Target, a zinc-finger from Actinomycetes: MTEPTSLTPDAIERLTADTEPWLSCDDCFEQVDAAVEGLLGSSAPLAEPLRVHLNGCGACLEEARSLAALIADEQELTPTDAVARLDGELAR

Starting nanobody, numbered sequentially along the chain: QLQLVESGGGLVQAGGSMRLSCAASGTISNYYMGWHRQAPGKQRELVAKIFRERTSYDDSVKGRFTISRDNTKNTVYLQMNSLKVEDTAVYYCAAASFAYLENLYWGQGTQVTVSS

Predicted structure:
Amino acid sequence: MTEPTSLTPDAIERLTADTEPWLSCDDCFEQVDAAVEGLLGSSAPLAEPLRVHLNGCGACLEEARSLAALIADEQELTPTDAVARLDGELAR
Amino acid sequence: QLQLVESGGGLVQAGGSMRLSCAASGTISNYYMGWHRQAPGKQRELVAKIFRERTSYDDSVKGRFTISRDNTKNTVYLQMNSLKVEDTAVYYCAAASFAYLENLYWGQGTQVTVSS
């Protein structure tokens, strides 16, 4: 592995995987409902591509936080606590 | 400070249809809007939600209920078709915004009763 022509297998995979594992905003929207529901309901961790996207996209993060607040009641959480759990997972 | 008022509930026969409306006192275009319901003795549950043009539904109502919004009227609708006795509940409209994380707004609810 030498620069500039020698890359790790992992780095090569990332360079050849266009926007994968990076999500588009549309991809994020397809996943975010189930992901936030699973996180708040059963502590299921967010998939890494989704977590990365939410940390890098303010619009999608806004949507995810609003969703967490909206579904907080059925999880017997306050909106603030639900959003805090999401933010904690994102900071992981 | 956003106020939500539900209307359109009532008594309906199983298999029937009903449309609920949720009128908001202000602009809702940037809110995540949802319809929740609470059946007697049960926890309140989210059945449908809409953010901008994107909708999603609880499995128990998918294919039967449709959520929509009219941003020019600041109103959200829930079209309920093929109603079942199990759909009997108080239906609440809710609104959440990222700009007001402590601000989840609820309507007062409208009763839907489905008789067999």

All structures and binding outcomes described here are computational predictions, and none has been measured.

## Variant 1: positions 103 and 104

The binder bearing p.Asn103Gly and p.Leu104Val in CDR3 is predicted to outperform the starting design. Position 103 makes no stable contact before or after. The shorter Val104 retains packing against target Ala69 and Pro79 but no longer reaches Leu70, while binder Ala96 gains contact with target Ala69. The loop may fit this hydrophobic patch better, although neither substitution can be credited alone. Both are carried forward.

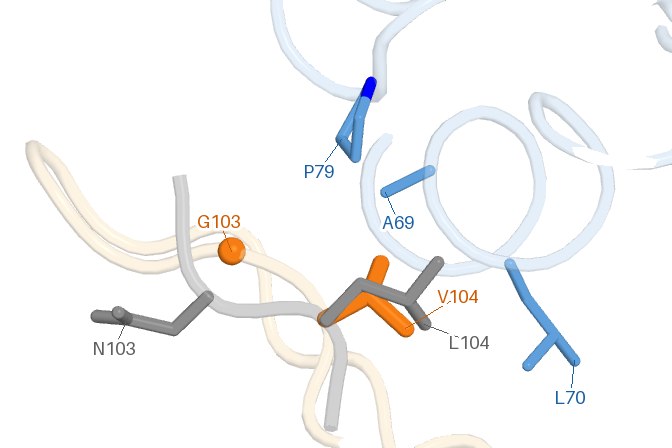
Substitutions p.Asn103Gly and p.Leu104Val, with old side chains in gray, new ones in orange and target Ala69, Leu70 and Pro79 in blue. In every panel, a dashed line is a polar contact in that particular model; the text follows the consensus of the predictions, so the two can differ.

## Variant 2: position 54

With p.Arg54Lys in CDR2, modelled binding rises. In the best design so far, arginine only rests against target Phe29. Lysine keeps that contact, hydrogen-bonds to the Phe29 backbone and forms salt bridges with target Asp33 and Glu63. Binder Arg52 and Glu53 also settle against target Phe29. Because the charge is unchanged, the gain probably reflects how the compact amino group fits between the two carboxylates. Lys54 is retained.

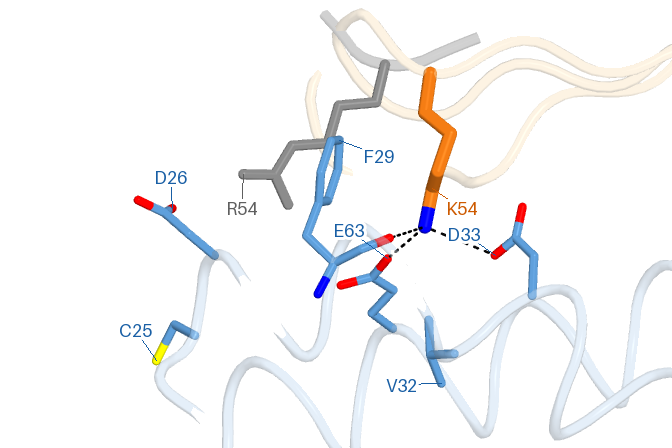
Substitution p.Arg54Lys among target residues including Phe29, Asp33 and Glu63.

## Variant 3: positions 54 and 99

Against the best design so far, p.Lys54Asn with p.Ala99Lys likely loses on binding. Neutral Asn54 still touches target Phe29 but lacks the backbone hydrogen bond and both salt bridges. In CDR3, position 99 only grazes target Glu62 with either side chain. The lost charge pairing is a plausible cause, though it is not tested alone. Neither substitution is kept.

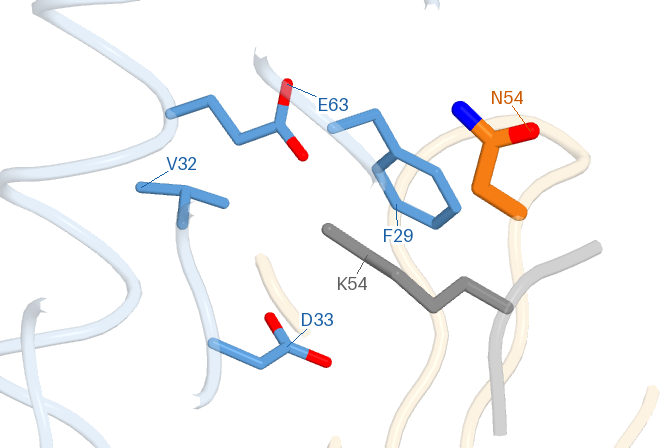
Substitution p.Lys54Asn with target Phe29, Val32, Asp33 and Glu63.

## Variant 4: positions 51 and 99

The binder is modified through p.Phe51Glu and p.Ala99His, and its predicted affinity falls sharply. Phe51 in CDR2 lies against target Phe29 and Glu63. Glutamate preserves the first contact but brings a negative charge close to Glu63, which probably repels it. Binder His99 only brushes target Glu62 and Ser66, yet may also contribute. Both substitutions are discarded.

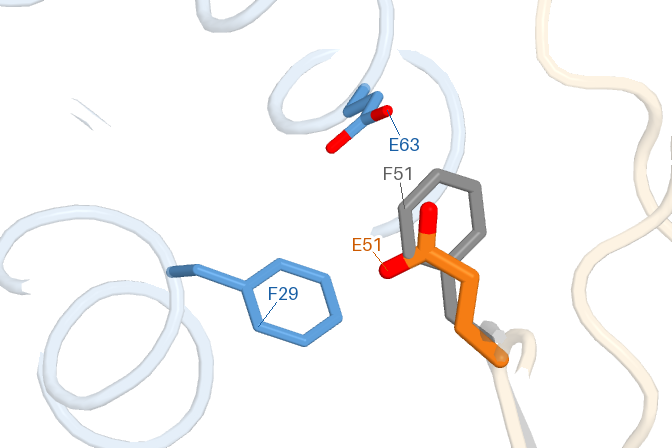
Substitution p.Phe51Glu with target Phe29 and Glu63.

## Variant 5: positions 52 and 99

The binder bearing p.Arg52Met and p.Ala99Tyr is predicted to underperform the best design so far by a wide margin. Met52 gives up arginine's contact with target Phe29, and Tyr99, like alanine, scarcely reaches target Glu62. Elsewhere, binder Lys49 loses its salt bridge to target Glu37, amid mixed gains and losses in packing. The local contacts do not readily explain so large a drop. Neither substitution is kept.

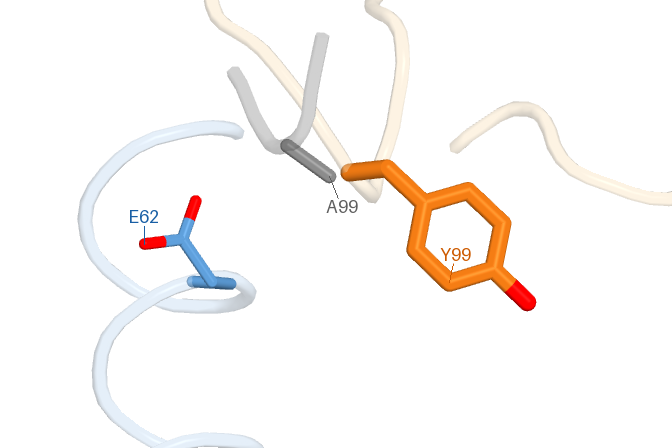
Substitution p.Ala99Tyr beside target Glu62.

## Variant 6: position 32

With p.Tyr32Trp in CDR1, modelled binding drops steeply. Both rings sit against target Ser66, Leu67 and Leu70, but tryptophan exchanges the hydrogen bond to target Asp33 for one to the Glu63 backbone. Binder Lys54 also loses both salt bridges. The larger ring, which lacks a hydroxyl, appears to disturb the polar network around target Asp33. Tyr32 stays.

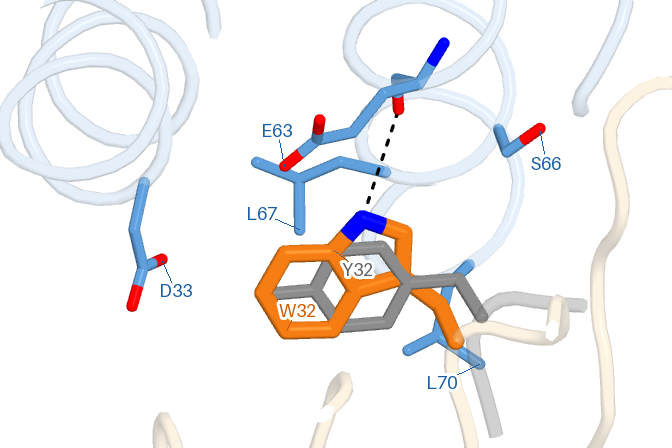
Substitution p.Tyr32Trp with target Asp33, Glu63, Ser66, Leu67 and Leu70.

## Variant 7: positions 49 and 52

Against the best design so far, p.Lys49Gly with p.Arg52Ser likely loses heavily on binding. No reliable complex is predicted, so the new contacts are unknown. Lys49 in CDR2 ordinarily pairs with target Asp33 and Glu37 while its hydrocarbon stem lies against Leu67, Leu70 and Ile71. Glycine can do neither, which may matter more than any lost packing between binder Arg52 and target Phe29. Both substitutions are discarded.

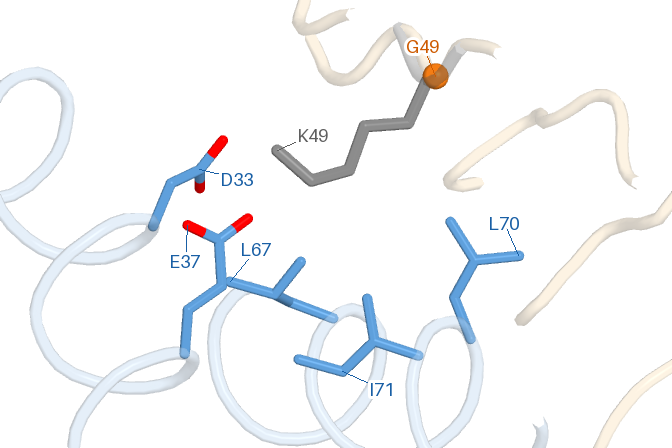
Substitution p.Lys49Gly superposed on the earlier design's pose, with target Asp33, Glu37, Leu67, Leu70 and Ile71.

## Variant 8: positions 51 and 54

The binder is modified through p.Phe51Ile and p.Lys54Asp, and its expected affinity falls greatly. The variant cannot be placed on the target with confidence. It removes the ring lying against target Phe29 and reverses the charge that pairs with target Asp33 and Glu63, so poorer packing and repulsion may both contribute. Neither substitution is kept.

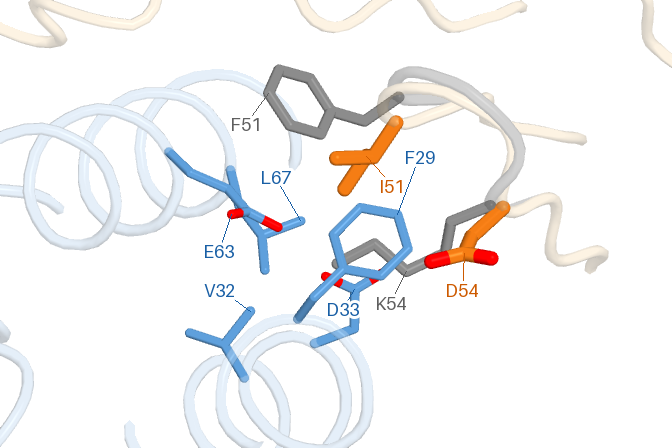
Substitutions p.Phe51Ile and p.Lys54Asp superposed on the earlier design's pose, with target residues including Phe29, Asp33 and Glu63.

## Variant 9: positions 101 and 102

The binder bearing p.Leu101Tyr and p.Glu102His in CDR3 is predicted to outperform the best design so far. Neither original residue holds a stable contact; Tyr101 likewise makes none, and His102 only grazes target Thr80. However, binder Phe98 now packs against Thr80 of the target, and hydrogen bonds appear between the binder's Ala99 backbone and target Glu62, and between binder Gln43 and the target's Glu74 backbone. The benefit may be indirect, through loop shape or the removal of a negative charge near an acidic target. Both substitutions are carried forward.

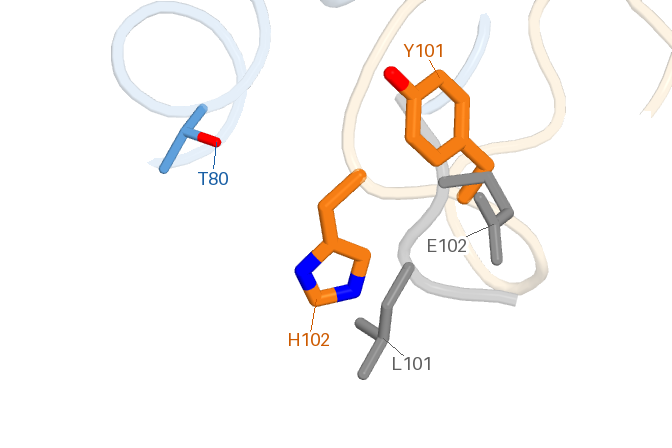
Substitutions p.Leu101Tyr and p.Glu102His with target Thr80.

## Variant 10: position 52

With p.Arg52Tyr, modelled binding holds about steady. Arginine packs against target Phe29, whereas tyrosine only skims it, suggesting that neither this contact nor a positive charge here is essential. Arg52 stays.

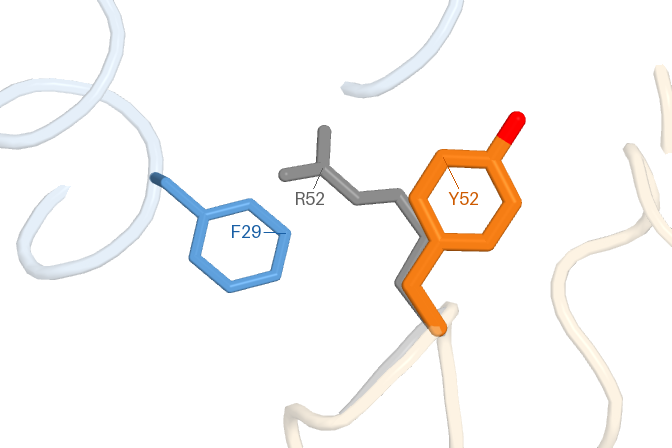
Substitution p.Arg52Tyr beside target Phe29.

## Variant 11: position 51

Against the best design so far, p.Phe51Ser likely loses on binding by a large margin. No dependable binding mode emerges. A small polar serine presumably cannot replace the ring's packing against target Phe29 and Glu63. This single substitution shows that the prediction depends on Phe51, which is retained.

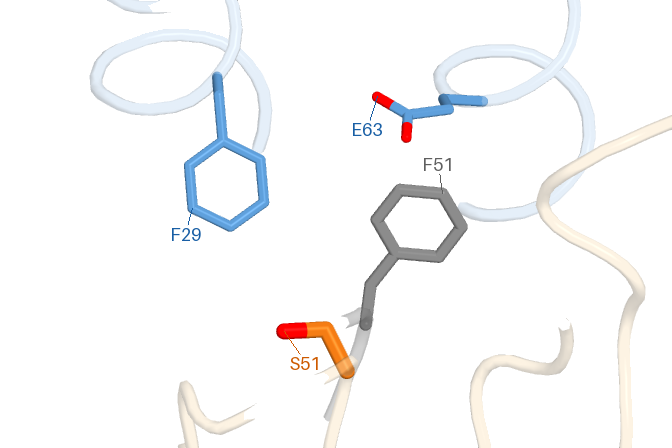
Substitution p.Phe51Ser with target Phe29 and Glu63.

## Variant 12: positions 32 and 54

The binder is modified through p.Tyr32Arg and p.Lys54Leu, and its predicted affinity falls sharply. Its placement is too uncertain to assign contacts. Both original residues engage target Asp33, tyrosine by a hydrogen bond and lysine by a salt bridge that leucine cannot form, so the pair probably dismantles that network. Both substitutions are discarded.

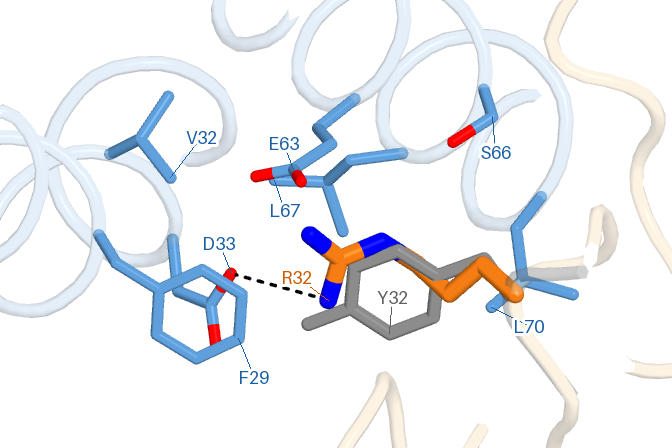
Substitution p.Tyr32Arg among target residues including Asp33, Glu63, Ser66, Leu67 and Leu70.

## Variant 13: positions 52 and 53

The binder bearing p.Arg52Lys and p.Glu53Leu is predicted to perform much like the best design so far. At both CDR2 positions, packing against target Phe29 fades to a glancing touch, consistent with these contacts being peripheral. Neither substitution is adopted.

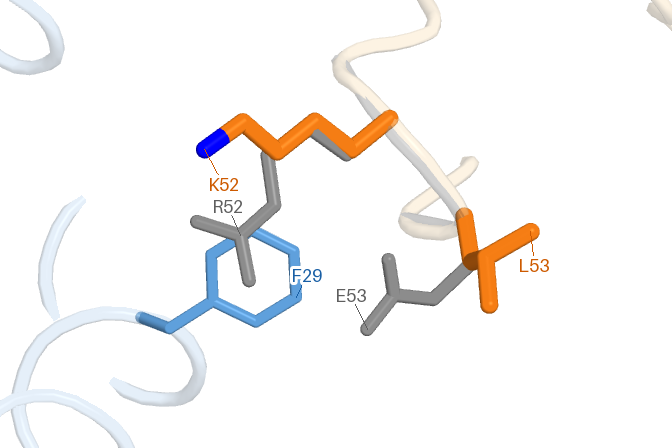
Substitutions p.Arg52Lys and p.Glu53Leu beside target Phe29.

## Variant 14: positions 96 and 98

With p.Ala96Gln and p.Phe98Trp in CDR3, modelled binding drops steeply, and no reliable complex is obtained. Binder Ala96 sits against target Ser66 and Leu70. Binder Phe98 packs against target Arg65, Thr80 and Val83, and its backbone hydrogen-bonds to target Glu62 and Ser66. Both replacements are larger and may crowd this region, though their effects cannot be separated. Neither is kept.

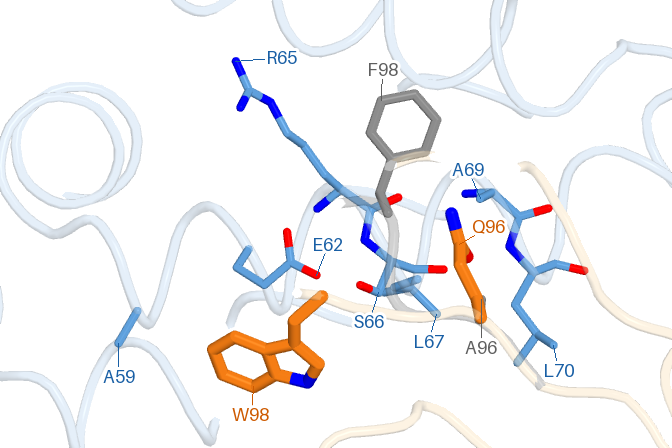
Substitutions p.Ala96Gln and p.Phe98Trp superposed on the earlier design's pose, with target residues including Glu62, Arg65, Ser66 and Leu70.

## Variant 15: positions 32 and 103

Against the best design so far, p.Tyr32Arg with p.Gly103His likely loses heavily on binding. The bound arrangement is unresolved. The tyrosine that bonds to target Asp33 is again absent, and histidine adds bulk where glycine lightly touches target Ala69 and Pro79. Either change could contribute, and both are discarded.

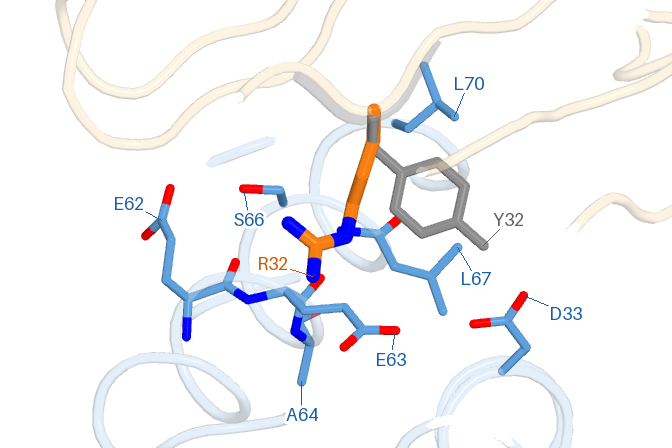
Substitution p.Tyr32Arg superposed on the earlier design's pose, with target residues including Asp33, Glu63, Ser66 and Leu70.

## Variant 16: position 32

The binder is modified through p.Tyr32Arg alone, and its computed affinity falls greatly. Arginine preserves packing against target Ser66, Leu67 and Leu70, but hydrogen-bonds to Ser66 and the Glu63 backbone instead of Asp33. Binder Lys54 loses its salt bridge to target Glu63, which pairs with binder Arg52 instead. As with tryptophan, packing appears insufficient without the bond to target Asp33. This substitution could by itself account for the losses in variants 12 and 15. Tyr32 stays.

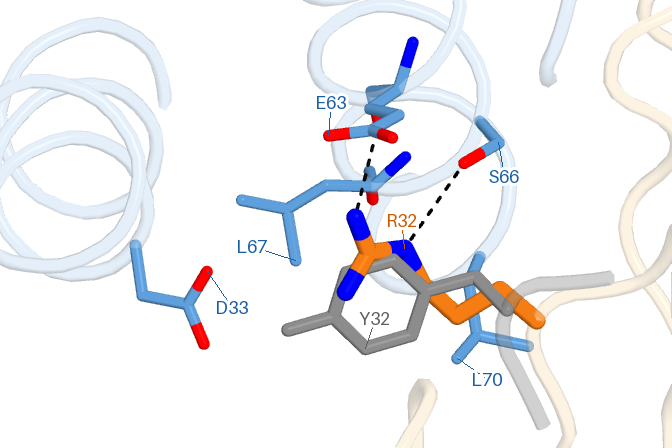
Substitution p.Tyr32Arg with target Asp33, Glu63, Ser66, Leu67 and Leu70.

## Final design

The best design overall is variant 9, which carries p.Arg54Lys, p.Leu101Tyr, p.Glu102His, p.Asn103Gly and p.Leu104Val. It is predicted to bind far better than the starting nanobody, and its interface is modelled with confidence.

Final sequence: QLQLVESGGGLVQAGGSMRLSCAASGTISNYYMGWHRQAPGKQRELVAKIFREKTSYDDSVKGRFTISRDNTKNTVYLQMNSLKVEDTAVYYCAAASFAYYHGVYWGQGTQVTVSS

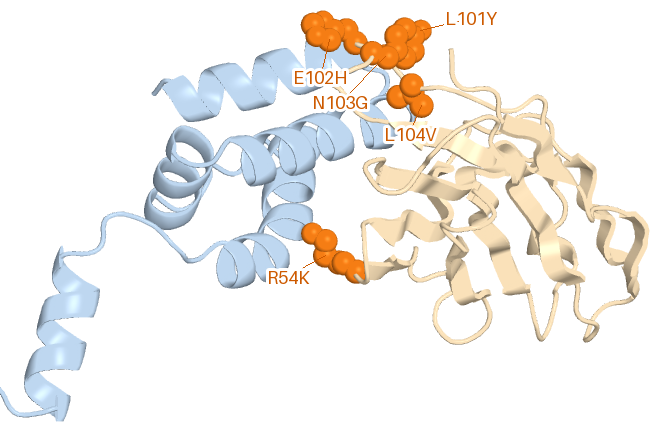
The final complex, with the target in pale blue, the binder in pale orange and side chains that differ from the start as orange spheres.

## What the predictions favor

The target presents acidic residues beside exposed hydrophobic ones, and the predictions favor a binder that engages both. Lysines at binder positions 49 and 54 pair with target Asp33, Glu37 and Glu63, with lysine preferred even over arginine at 54. Binder position 32 favors tyrosine, which covers target Leu67 and Leu70 while bonding to Asp33. Position 51 favors phenylalanine against target Phe29.

In CDR3, the favored design places a small Ala96, an aromatic Phe98 and a compact Val104 against the target's helices. Framework residues His36, Gln43, Arg44, Leu46 and Trp106 extend the interface across target Leu70, Asp73, Glu74 and Glu76, although no variant tests them. Binder positions 52 and 53 tolerate some change, and paired substitutions at 101 to 104 improve predicted binding with little new direct contact.

The predictions disfavor tryptophan or arginine at binder position 32 and serine at 51. On the less certain evidence of paired substitutions, they also disfavor acidic residues at 51 or 54, loss of either lysine, and larger side chains at 96, 98 or 99.